Changes to a minibinder against stage III sporulation protein AH

The target is stage III sporulation protein AH from Proteinivorax, possibly a single domain of it.

Target sequence: MIHIVIINIKNPTKQVYKDLLAVAFEVCDIFVLVVRKDLDKNDSLNTILQRLEPFLIKSREQSKWPGTTTYGEEPVAKVHYYRTDNAAKDILIQAADSLYKWIQPELPEDLSFLKREKEWLINTSHEKDCLIITNEKAEINNIVNIEGIKTKMEKIEG

Starting binder sequence: SKKLKEELEELLERMERLIYDFRKAKRAGNVDLVKFKRRFSEIQKELRKLQDVYGGINVEENPEMFELLLAMMKFQRLIEKYIEE

Modelled complex:
């Protein structure tokens, strides 16, 4: 039986945030940032979005993104998908010192990571909820061995 | 089986709706915790009935089951955090 492990991470800040991003960029090929249209009333996000544009794969209007499904007659958000290039990692580290700081209006919402189109790190900043989904022992070890990290592991079995 | 997949997707949709409604109620300052816990319990009951019918449901063979269990875990965490605050 294959065990899928859920690693819940509590408040990753400062060096823990940087180290977590380093692992995510090594493991994953895509990161995701969300701009809620109802929350974006000015150009406060132009600088970060312009800096990240060289890494942009696609942008799509969606009602669903990692950790969140919304309901209504029209999509409420523009979801941006980016390559996990090291230059992009440096921008993410410069922009925030905590994963939960990825909240409008200062930053796009819910920085999250995909590994081969599957959700790997799901961050819902407003809920202060960060989890990693993995069945790889090496990935688990790299996460739990981050100095200062606070984790709680759960298993999902059939 | 196609029938199992459809039933799991229906339960998952109900869980995603439950999470959405809870987050919206939190933002509005209007959480009826008893009502939300009852909705969750009804979904848990239906999942148990479904598992009984199929003799258990393997998450490796049924990705929709994994997504459903993940959504249920996330909702439990939302409730726990709400109570702590």
């Amino acid at each position: 039986m294959i065990h899928i492990v859920i690693i819940n991470i509590k408040n990753p800040t400062k060096q823990v945030y940087k180290d977590l991003l380093a692992v995510a960029f090594e493991v994953c090929d895509i990161f995701v940032l969300v701009v809620r249209k109802d929350l974006d009333k000015n150009d406060s996000l132009n600088t970060i979005l312009q800096r990240l544009e060289p890494f942009l794969i696609k942008s799509r209007e969606q009602s669903k993104w990692p950790g969140t499904t919304t309901y209504g007659e029209e999509p409420v958000a523009k979801v941006h998908y980016y390559r996990t290039d090291n230059a992009a990692k440096d921008i993410l580290i410069q922009a925030a010192d905590s994963l939960y700081k990825w909240i409008q209006p200062e930053l796009p919402e819910d920085l999250s990571f995909l590994k081969r189109e599957k959700e790997w790190l799901i961050n819902t900043s407003h809920e202060k909820d960060c989890l990693i989904i993995t069945n790889e022992k090496a990935e688990i070890n790299n996460i739990v061995n981050i100095e200062g990290i606070k984790t709680k592991m759960e298993k999902i079995e059939g | 089986s196609k029938k199992l997949k459809e039933e799991l997707e229906e339960l998952l949709e109900r869980m995603e709706r439950l999470i959405y409604d809870f987050r919206k109620a939190k933002r509005a300052g209007n959480v009826d915790l008893v009502k939300f816990k009852r909705r969750f319990s009804e979904i848990q009951k239906e999942l148990r009935k479904l598992q009984d019918v199929y003799g258990g449901i393997n998450v490796e063979e049924n990705p929709e089951m994994f997504e459903l269990l993940l959504a249920m875990m996330k909702f439990q965490r939302l409730i726990e955090k709400y109570i702590e605050e």

All structures and effects on binding described here are computed predictions, not measurements.

The first round changes the binder by E13K, with no net effect on predicted binding. Either side chain at this helix 1 position only grazes target Y71, which may explain the tolerance of a reversed charge. Binder Y20 also loses its hydrogen bond to the Y71 backbone. The starting design remains the reference, the best design so far and the basis for the next change.

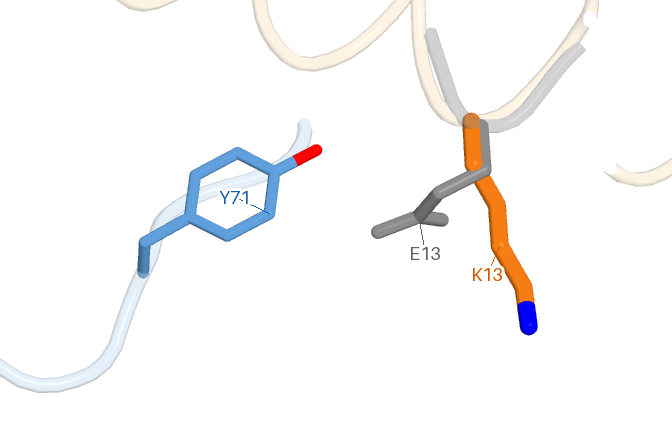
E13K beside target Y71, with the old side chain gray, the new one orange and the target blue. Each close-up shows one of several predicted models, with close polar atoms joined by dashes; the discussion ignores those that don't recur across predictions.

With Y20T/R23Q/K74Q/R77Q, the binder is predicted to bind far less avidly. In the reference, helix 1 lays Y20 on target T70 and Y71 and pairs R23 with target E127, while helix 3 rests K74 on target L131 and pairs R77 with target D129. Glutamine cannot form those salt bridges, but the variant cannot be placed reliably on the target, and no single change can be blamed.

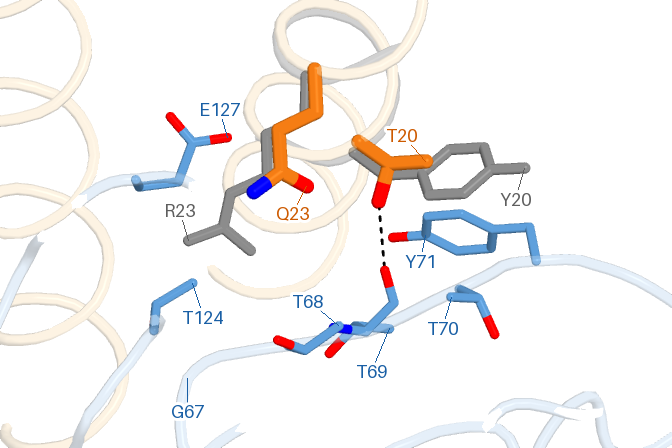
Y20T and R23Q with target G67 to Y71, T124 and E127.

Next comes F66Q/L69F/K74E/L78E in helix 3: a far poorer predicted binder than the reference. Binder F66 and L69 had covered a hydrophobic strand surface, formed by target I4, I133 and I156, and L78 had leaned on target E127. Again the docking is uncertain. Plausibly, glutamine suits the isoleucines badly and the new glutamates are repelled by target E127 and D129.

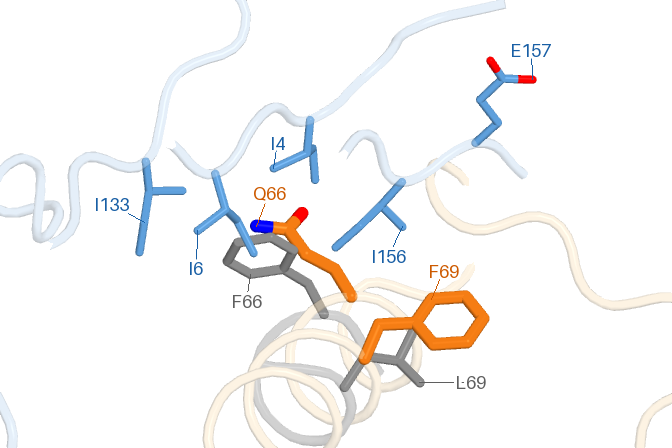
F66Q and L69F with target I4, I6, I133 and I156.

The binder bearing Y20I is predicted to stick less well than the reference. Isoleucine packs against target T69, T70 and Y71 but lacks tyrosine's hydrogen bond to the backbone. Nearby, binder E16 loses hold of target K64 and T69. Perhaps the branched side chain sits awkwardly against this loop.

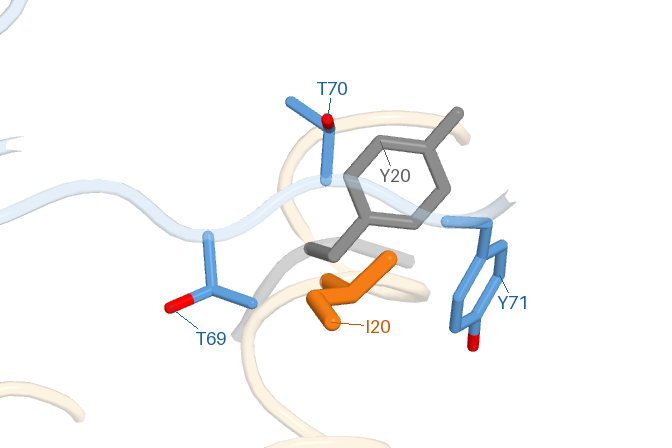
Y20I with target T69, T70 and Y71.

The following round makes F40L in helix 2, and the computed outcome is no real change. Neither residue steadily touches the target. Binder R23 loses its packing and salt bridge with target E127, so that pairing seems dispensable here. The change is not kept.

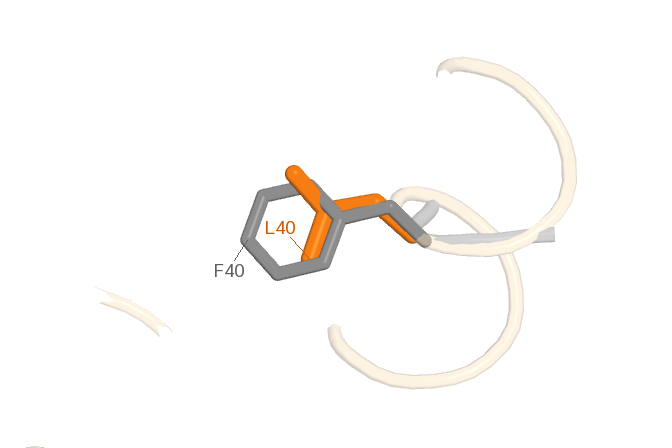
F40L, with no target residue close enough to draw.

Predicted binding after Y20S is about the same. Serine touches only target Y71, while binder E16 gains packing on Y71 and binder M73 on target I156. Neither the ring at position 20 nor its hydrogen bond appears essential, so isoleucine's trouble was more likely its shape. The reference keeps Y20.

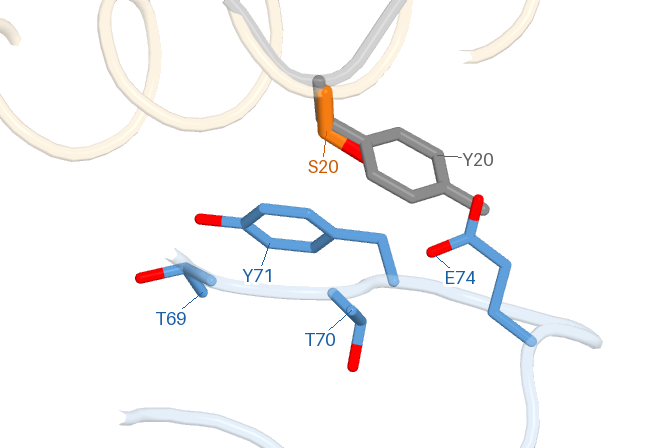
Y20S with target T69, T70 and Y71.

The binder is then changed by L70Y in helix 3, and the prediction is impaired binding. Leucine packed on target I156, whereas tyrosine reaches target I6, I122, L131 and I133. Wider contact need not mean better fit: the ring may be too bulky, or its hydroxyl poorly accommodated among aliphatic side chains.

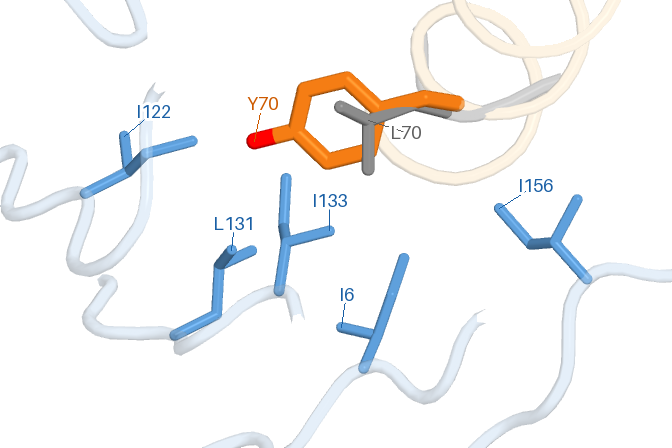
L70Y with target I6, I122, L131, I133 and I156.

With E60F, the binder is predicted to bind more avidly. The glutamate, in the loop before helix 3, hardly reached target I2. Phenylalanine packs on target I2, H3, I4, E157 and G158, probably extending the hydrophobic interface toward both ends of the target chain. Binder N58, V59 and L70 gain packing on target G158, I156 and I133, respectively. Salt bridges from binder E16 to target K64 and binder K26 to target E127 are lost, yet this design becomes the reference.

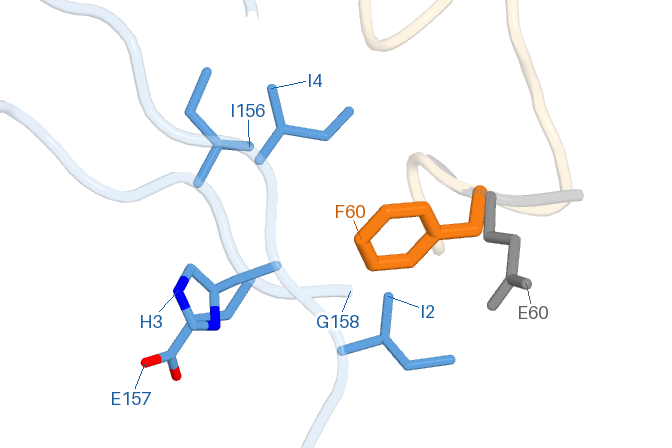
E60F with target I2, H3, I4, E157 and G158.

E13D comes next: predicted to be on par with the new reference. Binder E13 now packs on target Y71 and hydrogen bonds to it, while the shorter aspartate just brushes it. That contact seems to add little, and the reference stands.

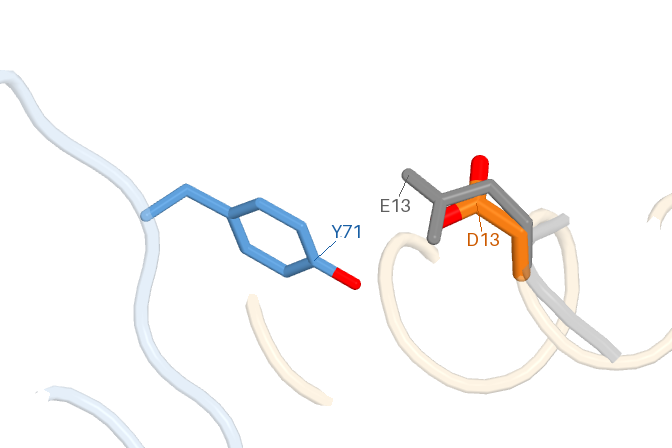
E13D beside target Y71.

The binder bearing L4I/N58S/N62E/E67D is expected to stick less well. Only N58 had steady target contact, on G158, and serine mostly gives that up. Elsewhere, binder L70 leaves target I133 and binder K74 loses a salt bridge with target E127. The effect may be indirect, but the contacts do not single out a cause.

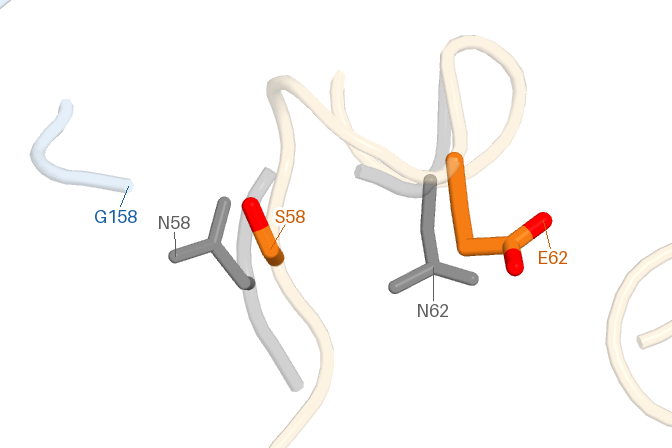
N58S and N62E with target G158.

The next change is R23E, and the predicted outcome is a decline. Arginine hydrogen bonded to the backbone of target G67 and paired with target E127. Glutamate does neither and sets a negative charge beside E127. Since the salt bridge vanished harmlessly with F40L, repulsion or the missing backbone bond is the likelier explanation.

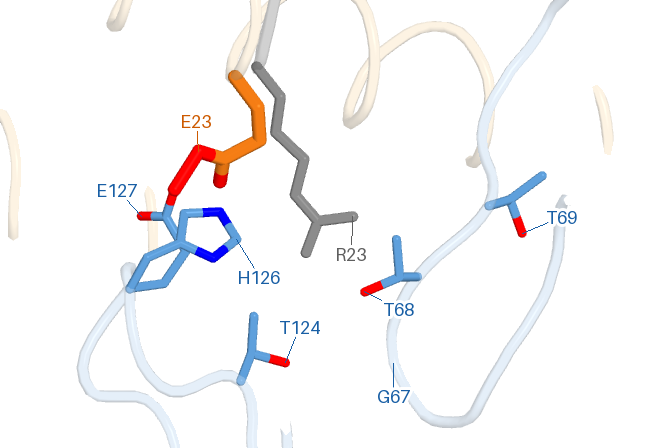
R23E with target G67, T68, T69 and E127.

Computed binding after R14E is about the same. This helix 1 position has no lasting contact with the target, presumably why reversing its charge matters little. Binder E16 regains its salt bridge with target K64 without evident benefit, and the reference is unchanged.

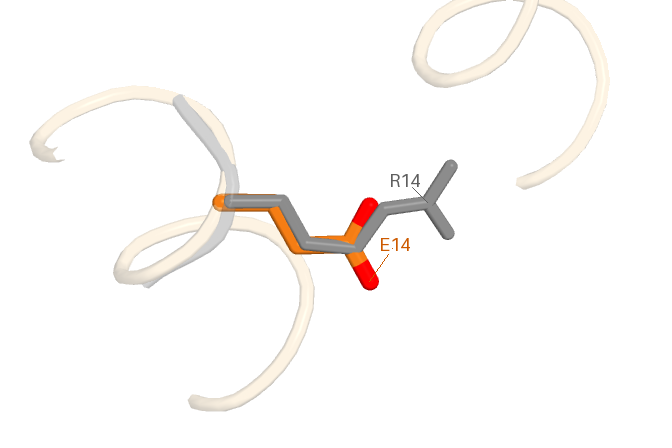
R14E, with no target residue near enough to show.

The binder is next changed by F60V, and what follows is an impairment of predicted binding. Valine only skims target M1, abandoning the surface that phenylalanine covered, and binder N58 comes off target G158. The salt bridges of binder E16 and K26 return but do not compensate. Hydrophobicity alone seems insufficient at position 60; the side chain probably needs reach as well.

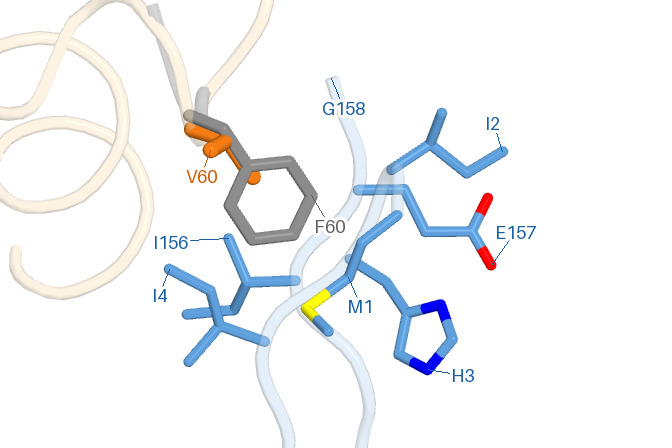
F60V with target M1 to I4, E157 and G158.

With R17L/Y20L/R23K/F60L, the binder is expected to bind far less avidly. L17 still lies on target Y71, but L20 loses touch with the target, and K23 packs on target E127 without arginine's salt bridge or bond to target G67. L60 holds target I2, I4 and G158 but not H3 or E157. The loss may be shared between helix 1 and the loop.

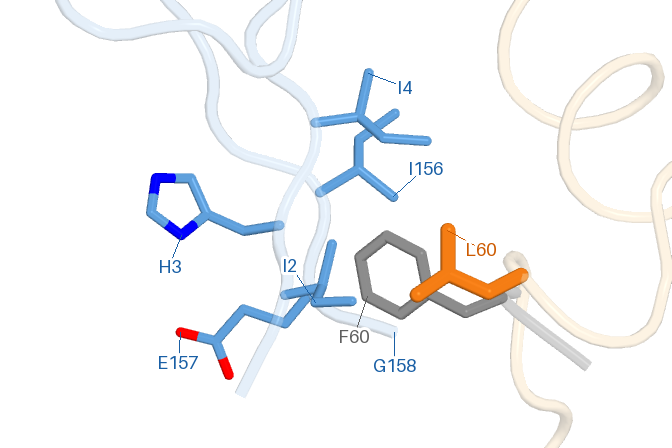
F60L with target I2, H3, I4, E157 and G158.

Then comes R17M/R23Y/L78V/K81E: modelled as a far poorer binder than the reference. M17 keeps the packing on target Y71, while Y23 rests on target E127 without arginine's polar bonds, and V78 falls short of E127. Binder K81, late in helix 3, had bonded to the backbone of target E127 and K128 and paired with target D129, all of which glutamate forfeits. Stripping positive charge from opposite this acidic patch is a plausible cause, though no change is isolated.

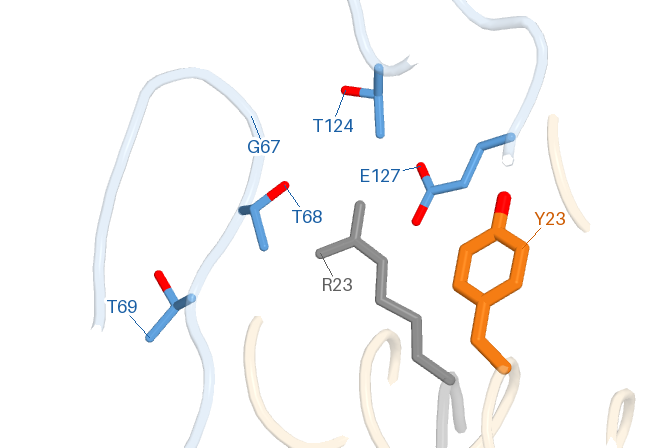
R23Y with target G67, T68, T69 and E127.

The binder bearing Y20L/F60Y/R77H/K81A is predicted to stick far worse. L20 packs on target T70 and Y71 without the backbone bond. Y60 keeps target I2 and I4 and adds hydrogen bonds to target N135 and the H3 backbone. H77 bonds to target E154 instead of D129, and A81 makes no steady contact. Losing the salt bridges to D129 may outweigh the new bonds, so this says little about tyrosine at 60 by itself.

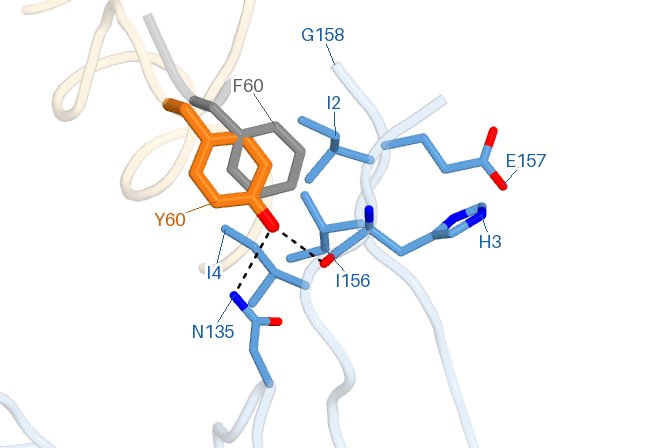
F60Y with target I2, H3, I4 and N135.

The binder is now given F40L/G56H/N58S/F66L, and the predicted outcome is an improvement. In the loop, H56 packs on target E157 and hydrogen bonds to the G158 backbone, where glycine made no steady contact, while S58 largely lets go of G158. L66 keeps target I4 but gives up I133 and I156, and binder V59 gains packing on I4. L40 stays off the interface, and F40L alone was neutral earlier. The histidine is an appealing explanation, but it was never tested separately. This design becomes the reference.

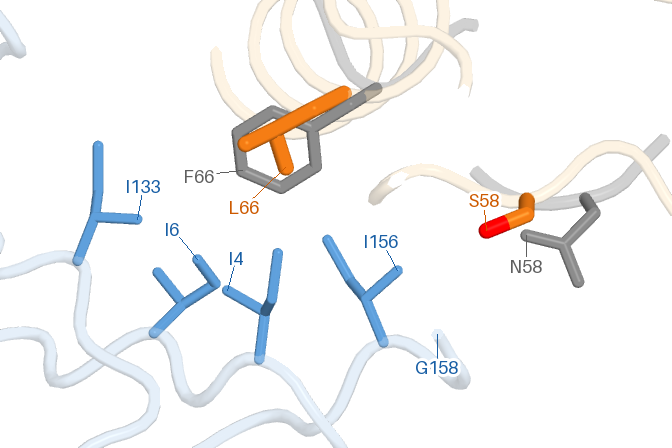
F66L and N58S with target I4, I6, I133, I156 and G158.

That design is the best overall, carrying F40L/G56H/N58S/E60F/F66L. It is predicted to bind far better than the starting binder, with a confidently modelled interface.

Final binder sequence: SKKLKEELEELLERMERLIYDFRKAKRAGNVDLVKFKRRLSEIQKELRKLQDVYGHISVFENPEMLELLLAMMKFQRLIEKYIEE

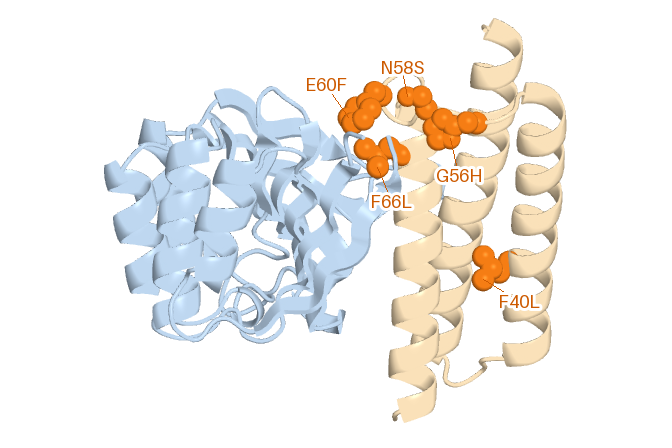
The final complex, with the target pale blue, the binder pale orange and side chains that differ from the start as orange spheres.

The predictions favor hydrophobic cover over target I2, I4, I6, I133 and I156, supplied by binder V59, F60, L66, L69, L70 and M73. The clearest evidence is at position 60, where phenylalanine outdoes both glutamate and valine, and at 70, where leucine is preferred to tyrosine. Histidine at 56 may help by engaging the target's C-terminus.

Opposite target E127 and D129, they favor long, basic side chains at binder 23, 74, 77 and 81, with L78 packed alongside. Acidic residues are best avoided here, though only R23E shows this in isolation. Against the target loop around Y71, binder 20 accepts tyrosine or serine but fares worse with isoleucine. Binder 13 and 14 tolerate charge reversal, and the salt bridge to target K64 comes and goes without tracking predicted binding.